Biochemist: The target is an auto-transporter adhesin head GIN domain-containing protein from Bacteroidota, possibly just one domain of it. Where does our nanobody sit?

Structural biologist: Across several strands and neighbouring loops. All structures and binding effects here come from computation rather than measurement.

Biochemist: We number each chain sequentially, without an antibody scheme.

Target: MTKTLLSIAFALFFFSASAQIQDQDLLKTDKHEIAIKPGKLVNIFNAKKGELVKLECVDGTTISFTVNMNVWNQELVRTLGGKLEGNKETFITLTQADLKQGIIYEGNIISHKSNIAFKIFTAKEGTVYLQKTTKDNILVTD

Starting nanobody: QVQLQESGGGLVQAGGSLRLSCAASGSIFSGFMMGWYRQAPGKQREFVAISVGDMTDYAGSVKGRFTISRDNAKNTVYLQMNSLEPEDTAVYYCNVQFLSLKYWGQGTQVTVSA

This is the structural model for those sequences.
């Protein structure tokens, strides 16, 4: 009885807080830029096809996808890609390039359900961001 | 630097098929995002199809009728267009993207007559 009441109250509190930041909710976020947690990108490029990967963001956002591709484009440059969990019509691509000036990451998140998209980029200070944009801006505008 | 050249456009009756090709002058890899776009007279260029690795995606208006494919050994991406409709009339452009780099072809005309 007491355990059940506490669990309900606790679940409602955490459920409300987390319900605003989930993979499906990424396309509905009001945020223009979301920083990826420092040091979290290194290990995801070890993921194999079929593995579940999580991108952890500073604001608590988690982007989960199942790896469909992990390929070396050339020495020191590789691309990871997959479909988002909870939204199989949304794709992420993320490329790691190990340059003389440091490692950079670039990519995008696009959905054929929506014109809302995200560009992934490494800022000059080294932080990796998701930047909300449009699918047309990623795919068409140069 | 990558240069792109589209081919395979032409005039076709509604219900017909065409296969577009896009030849790249540099090596292309599975990590490159490669796509087809189209622009009808007086309209904005619109997305048609993309391919990266073994992932593909299509605009809703062409899904089920068009198929993108790539042959990395030949540095070529293809667009198979079936069940063509007059509304598919446009200049079709190939696009390749990698990191911050985007490359566009010159386009090939597709005309679908009623």
């Amino acid at each position: 009885m007491t355990k059940t009441l506490l669990s309900i109250a606790f679940a409602l509190f955490f459920f409300s807080a987390s319900a605003q930041i989930q993979d499906q909710d990424l396309l509905k976020t009001d945020k223009h830029e979301i920083a990826i947690k420092p040091g979290k990108l290194v290990n995801i490029f070890n993921a194999k096809k079929g593995e579940l990967v999580k991108l952890e963001c500073v604001d608590g956002t988690t982007i989960s996808f199942t790896v469909n591709m992990n390929v070396w484009n050339q020495e020191l440059v590789r691309t990871l890609g997959g479909k988002l969990e909870g939204n199989k019509e949304t794709f992420i691509t993320l490329t790691q390039a190990d340059l003389k000036q440091g490692i950079i990451y670039e990519g995008n998140i696009i959905s054929h359900k929506s014109n809302i998209a995200f560009k992934i980029f490494t800022a000059k200070e080294g932080t990796v961001y998701l930047q909300k944009t449009t699918k047309d801006n990623i795919l068409v505008t140069d | 630097q990558v240069q792109l050249q589209e081919s395979g456009g032409g005039l076709v009756q509604a219900g017909g098929s065409l296969r577009l090709s896009c030849a790249a002058s540099g090596s292309i890899f599975s990590g490159f995002m490669m796509g087809w776009y189209r622009q009808a007279p007086g309209k904005q260029r619109e997305f048609v199809a993309i391919s990266v690795g073994d992932m593909t995606d299509y605009a809703g208006s062409v899904k089920g009728r068009f198929t993108i494919s790539r042959d990395n050994a030949k540095n070529t991406v293809y667009l198979q267009m079936n069940s063509l409709e007059p509304e598919d009339t446009a200049v079709y452009y190939c696009n390749v993207q990698f990191l911050s780099l985007k490359y566009w072809g010159q386009g090939t005309q597709v005309t679908v007559s009623a």

What does S100->H do in CDR3?

Structural biologist: S100 hydrogen-bonds to target E106 through both backbone and side chain. Predicted affinity is essentially unchanged. Histidine keeps only a side-chain bond, and the start remains the incumbent.

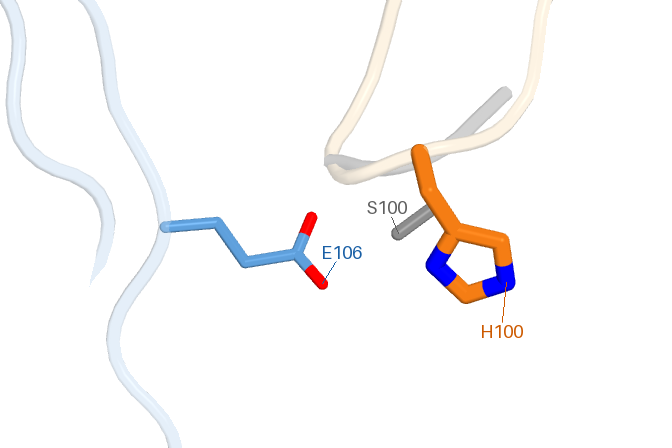
S100->H beside target E106, with the old side chain gray, the new one orange and target residues blue. Here and below, any dashes link polar atoms that lie close in one sampled model; the description keeps to bonds found in a majority of the models.

Biochemist: And S30->I + F32->N + D57->K + S100->T?

Structural biologist: S30 and F32 graze target N73, while D57 hydrogen-bonds to target H112 and S100 to target E106. The predicted effect is strongly negative, with no reliable pose. Reversing the charge at 57 may hurt, but no mutation is isolated.

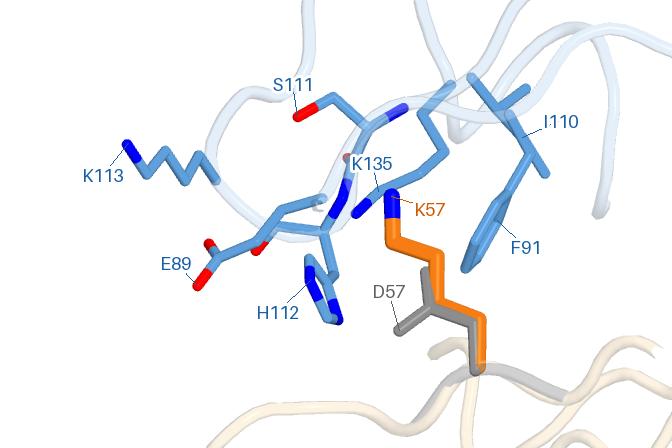
D57->K overlaid on the earlier pose, near target H112, K113 and K135.

Biochemist: M55->I, in CDR2?

Structural biologist: M55 lies against target N68, G81, G82 and F91. The mutation is predicted to be tolerated, without gain. Isoleucine retains N68 and G82, apparently enough to match methionine.

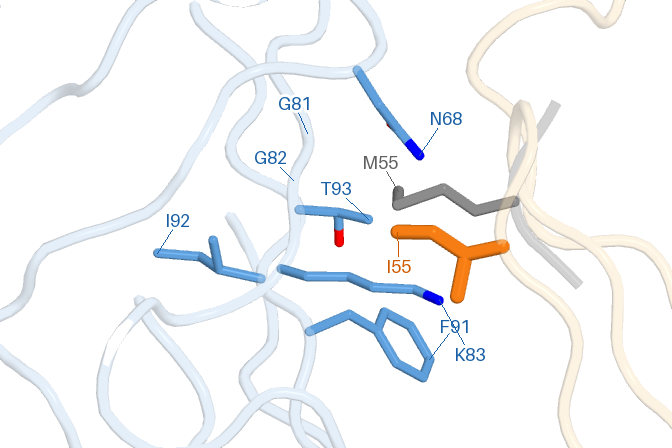
M55->I near target N68, G81, G82 and F91.

Biochemist: What about G53->L?

Structural biologist: G53 only brushes target M69. Predicted affinity rises sharply, making this the incumbent. Leucine rests on target M69 and T79, probably filling vacant space with nonpolar surface. Elsewhere, binder M33 gains target N108 and binder Y37 gains target K135 and D136, though S100 loses a hydrogen bond.

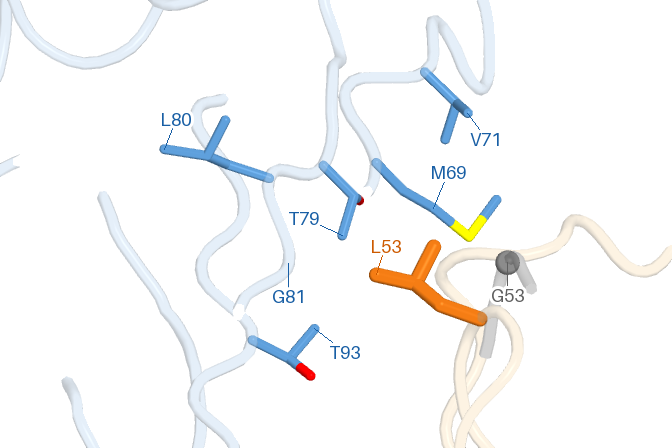
G53->L near target M69 and T79.

Biochemist: I50->P?

Structural biologist: I50 contacts target I110 and L139. This is a far poorer predicted binder, lacking a dependable pose. Proline removes a backbone hydrogen-bond donor and may distort the binder's strand.

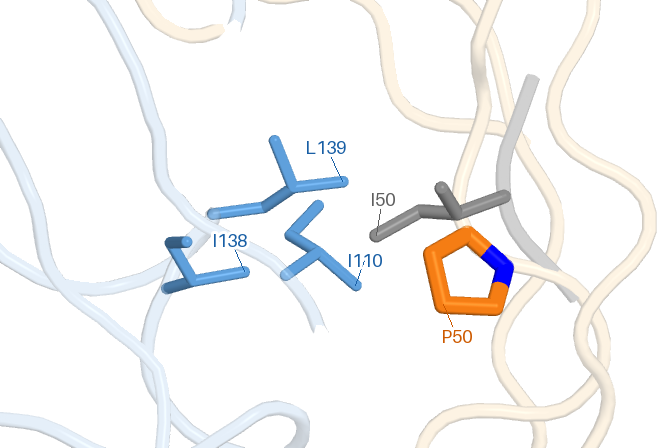
I50->P superposed on the earlier pose, near target I110 and L139.

Biochemist: How does K102->T fare?

Structural biologist: K102 touches target T141 and sits near the like charge of target K119. The predicted effect is neutral, so the incumbent stands. Threonine only skims target L139 and T141, while binder S100 regains its bond to target E106. Lost packing may offset relieved repulsion.

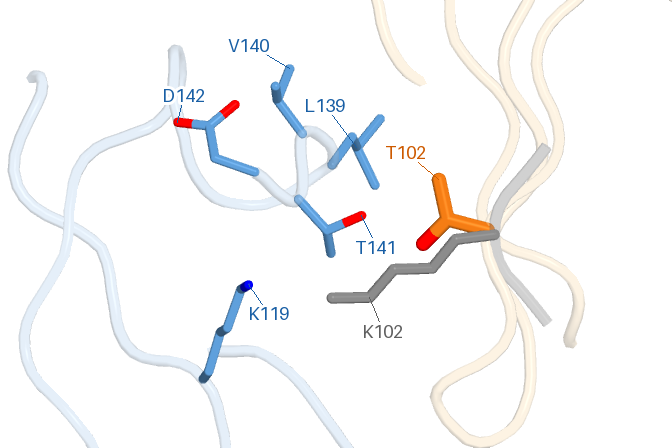
K102->T near target K119, L139 and T141.

Biochemist: S30->P, in CDR1?

Structural biologist: S30 has slight contact with target V71 and N73. Predicted affinity holds level, and the incumbent stays. Proline touches them just as lightly, suggesting the hydroxyl contributes little.

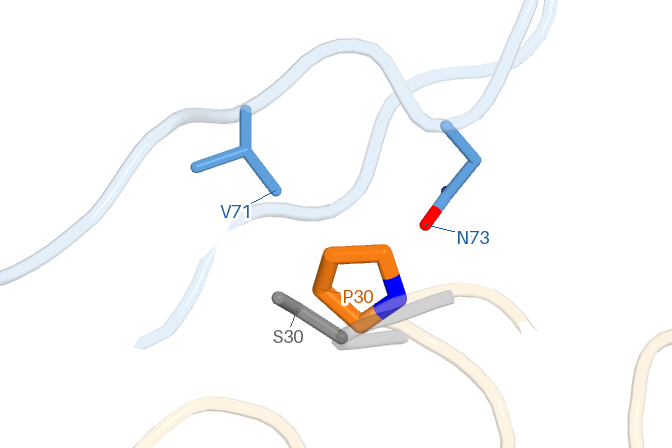
S30->P beside target V71 and N73.

Biochemist: And S30->F?

Structural biologist: From that same lightly touching serine, predicted affinity falls steeply. Residue 30 now leans on target V71 and bonds through its backbone to target N73, but the pose shifts, and binder F29 and G31 both lose N73. The ring seems too bulky here.

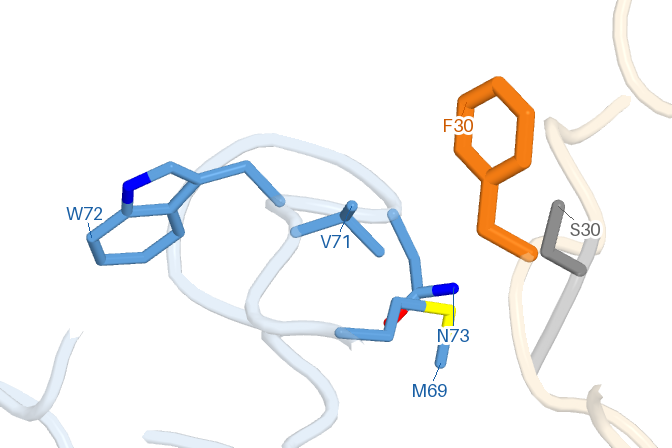
S30->F near target V71 and N73.

Biochemist: G31->N + M55->L + T56->N + D57->P?

Structural biologist: G31's backbone bonds to target N73, M55 touches target F91, and T56 grazes target H112. D57 hydrogen-bonds to H112 and forms a salt bridge with target K135. The combination is predicted to be severely damaging, and no credible pose emerges. Losing glycine's flexibility or aspartate's charge could each explain it.

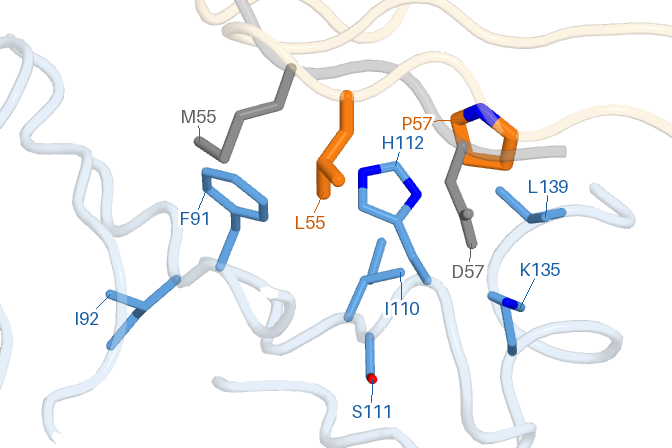
M55->L + D57->P near target F91, H112 and K135.

Biochemist: What happens with T56->S?

Structural biologist: T56 scarcely reaches target H112. Predicted affinity hardly moves, leaving the incumbent in place. Serine just brushes target F91 and H112, so the missing methyl probably matters little.

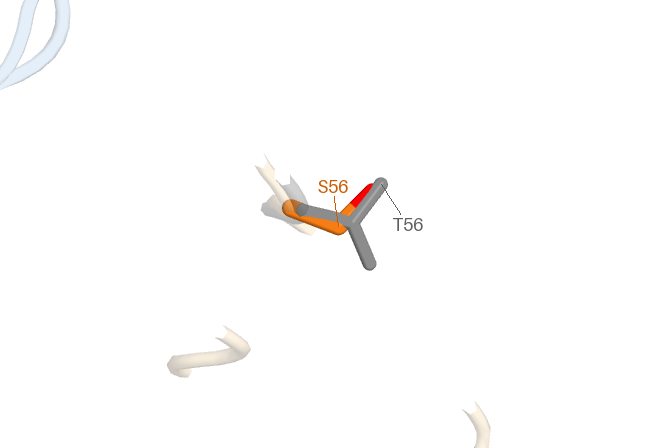
T56->S, with no target residue close enough to be drawn.

Biochemist: I50->L?

Structural biologist: Isoleucine sits against target I110 and L139. The variant is a better predicted binder and becomes the incumbent. Leucine keeps only I110, so the contacts don't explain the gain.

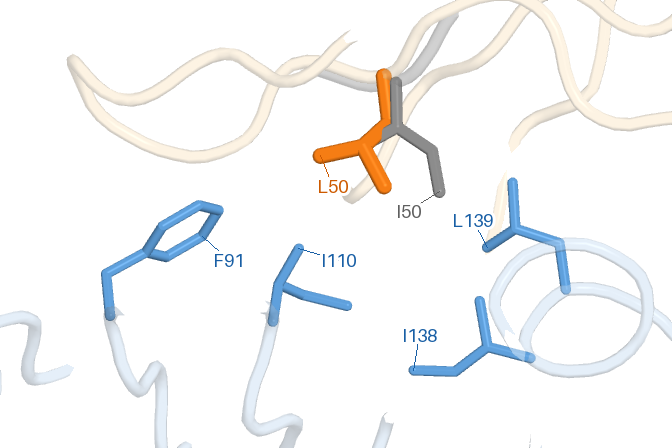
I50->L near target I110 and L139.

Biochemist: How about G31->F?

Structural biologist: G31 makes that backbone hydrogen bond to target N73. The mutation is predicted to be highly damaging, leaving no trustworthy pose. The loop may need glycine's backbone freedom, or simply lack room for a ring.

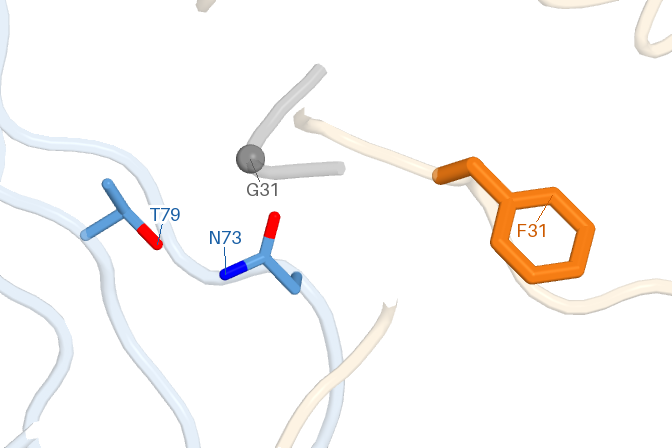
G31->F placed on the earlier pose, near target N73 and T79.

Biochemist: L53->H?

Structural biologist: L53 spans target M69 and T79. Predicted affinity falls a long way. Histidine keeps M69 but loses T79, and the contacts that binder M33 and Y37 gained with leucine disappear. Since glycine also fares worse, this spot seems to want nonpolar bulk.

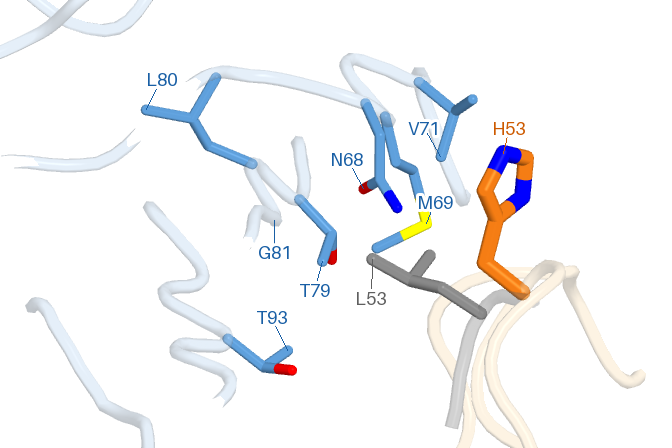
L53->H near target M69 and T79.

Biochemist: M55->F + S100->H + L101->R + K102->T?

Structural biologist: In the incumbent, M55 touches target G81 and F91, S100 grazes target E106, L101 has no lasting target contact, and K102 meets target T141. The predicted effect is positive, and this variant takes over.

F55 spreads across target N68, G81, G82, K83, F91 and T93. H100 rests against target I104, E106 and F121, with a backbone bond to E106. T102 bonds to the backbone of target L139, while R101 finds no steady partner and binder L99 loses its packing. Glycines leave the target's backbone exposed, which may suit a flat ring. The mutations at 100 and 102 are neutral alone in earlier designs, but credit here can't be divided.

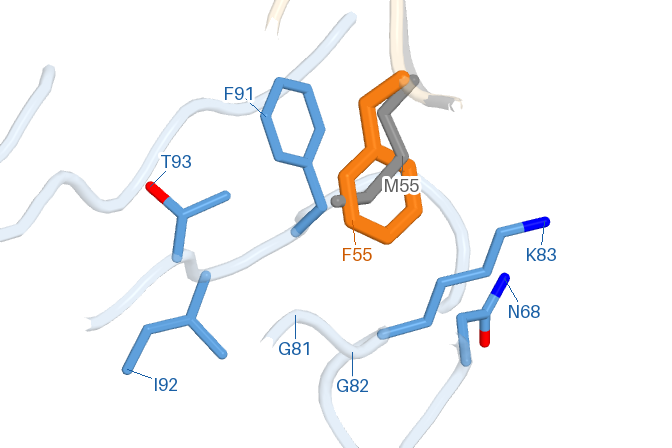
M55->F near target N68, G81, G82, K83, F91 and T93.

Biochemist: And F55->A?

Structural biologist: F55 covers that broad patch around target G81 and G82. The result is a much poorer predicted binder. Alanine reaches only target F91, the pose moves, and binder S27 and I28 take over contacts around target N73 from F29 and G31. A large side chain at 55 appears to anchor the pose.

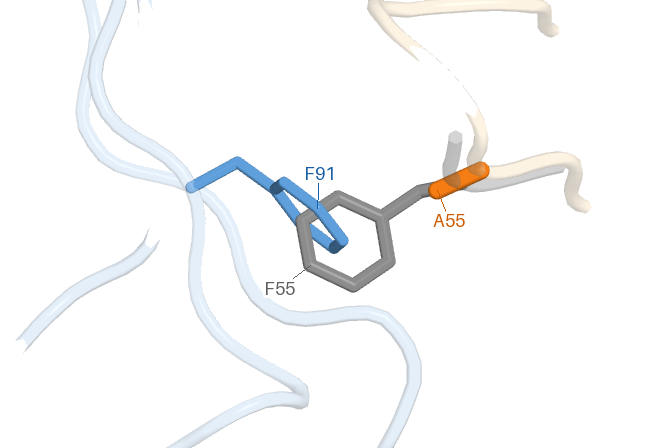
F55->A beside target F91, with the old binder laid onto the new pose.

Biochemist: Which design is best overall?

Structural biologist: The one carrying I50->L + G53->L + M55->F + S100->H + L101->R + K102->T. It is a far better predicted binder than the start, with a confidently modelled interface.

Its sequence: QVQLQESGGGLVQAGGSLRLSCAASGSIFSGFMMGWYRQAPGKQREFVALSVLDFTDYAGSVKGRFTISRDNAKNTVYLQMNSLEPEDTAVYYCNVQFLHRTYWGQGTQVTVSA

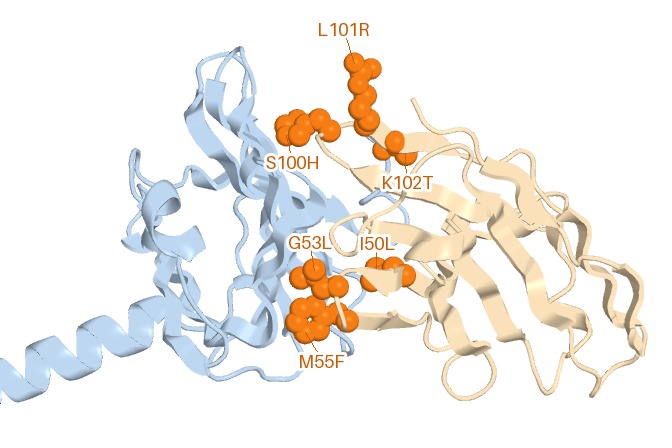
The final complex, with the target pale blue, the binder pale orange and side chains that differ from the start as orange spheres.

Biochemist: So what does this target want from a binder?

Structural biologist: The predictions favor a hydrophobic CDR2: leucine at 53 against target M69 and T79, a large nonpolar side chain such as phenylalanine at 55 over target G81, G82 and F91, and leucine at 50 against target I110.

Around that, the best model has binder G31 and F98 meeting target N73, D57 pairing with target H112 and K135, and H100 lying on target E106. Framework Y37 and F47 hold the target's loop around D136. Several of these are never varied alone, so their individual importance is uncertain.

Binder positions 56, 100 and 102 accept the single substitutions tried. The predictions argue against phenylalanine at 30 or 31, proline at 50, histidine or glycine at 53, and alanine at 55.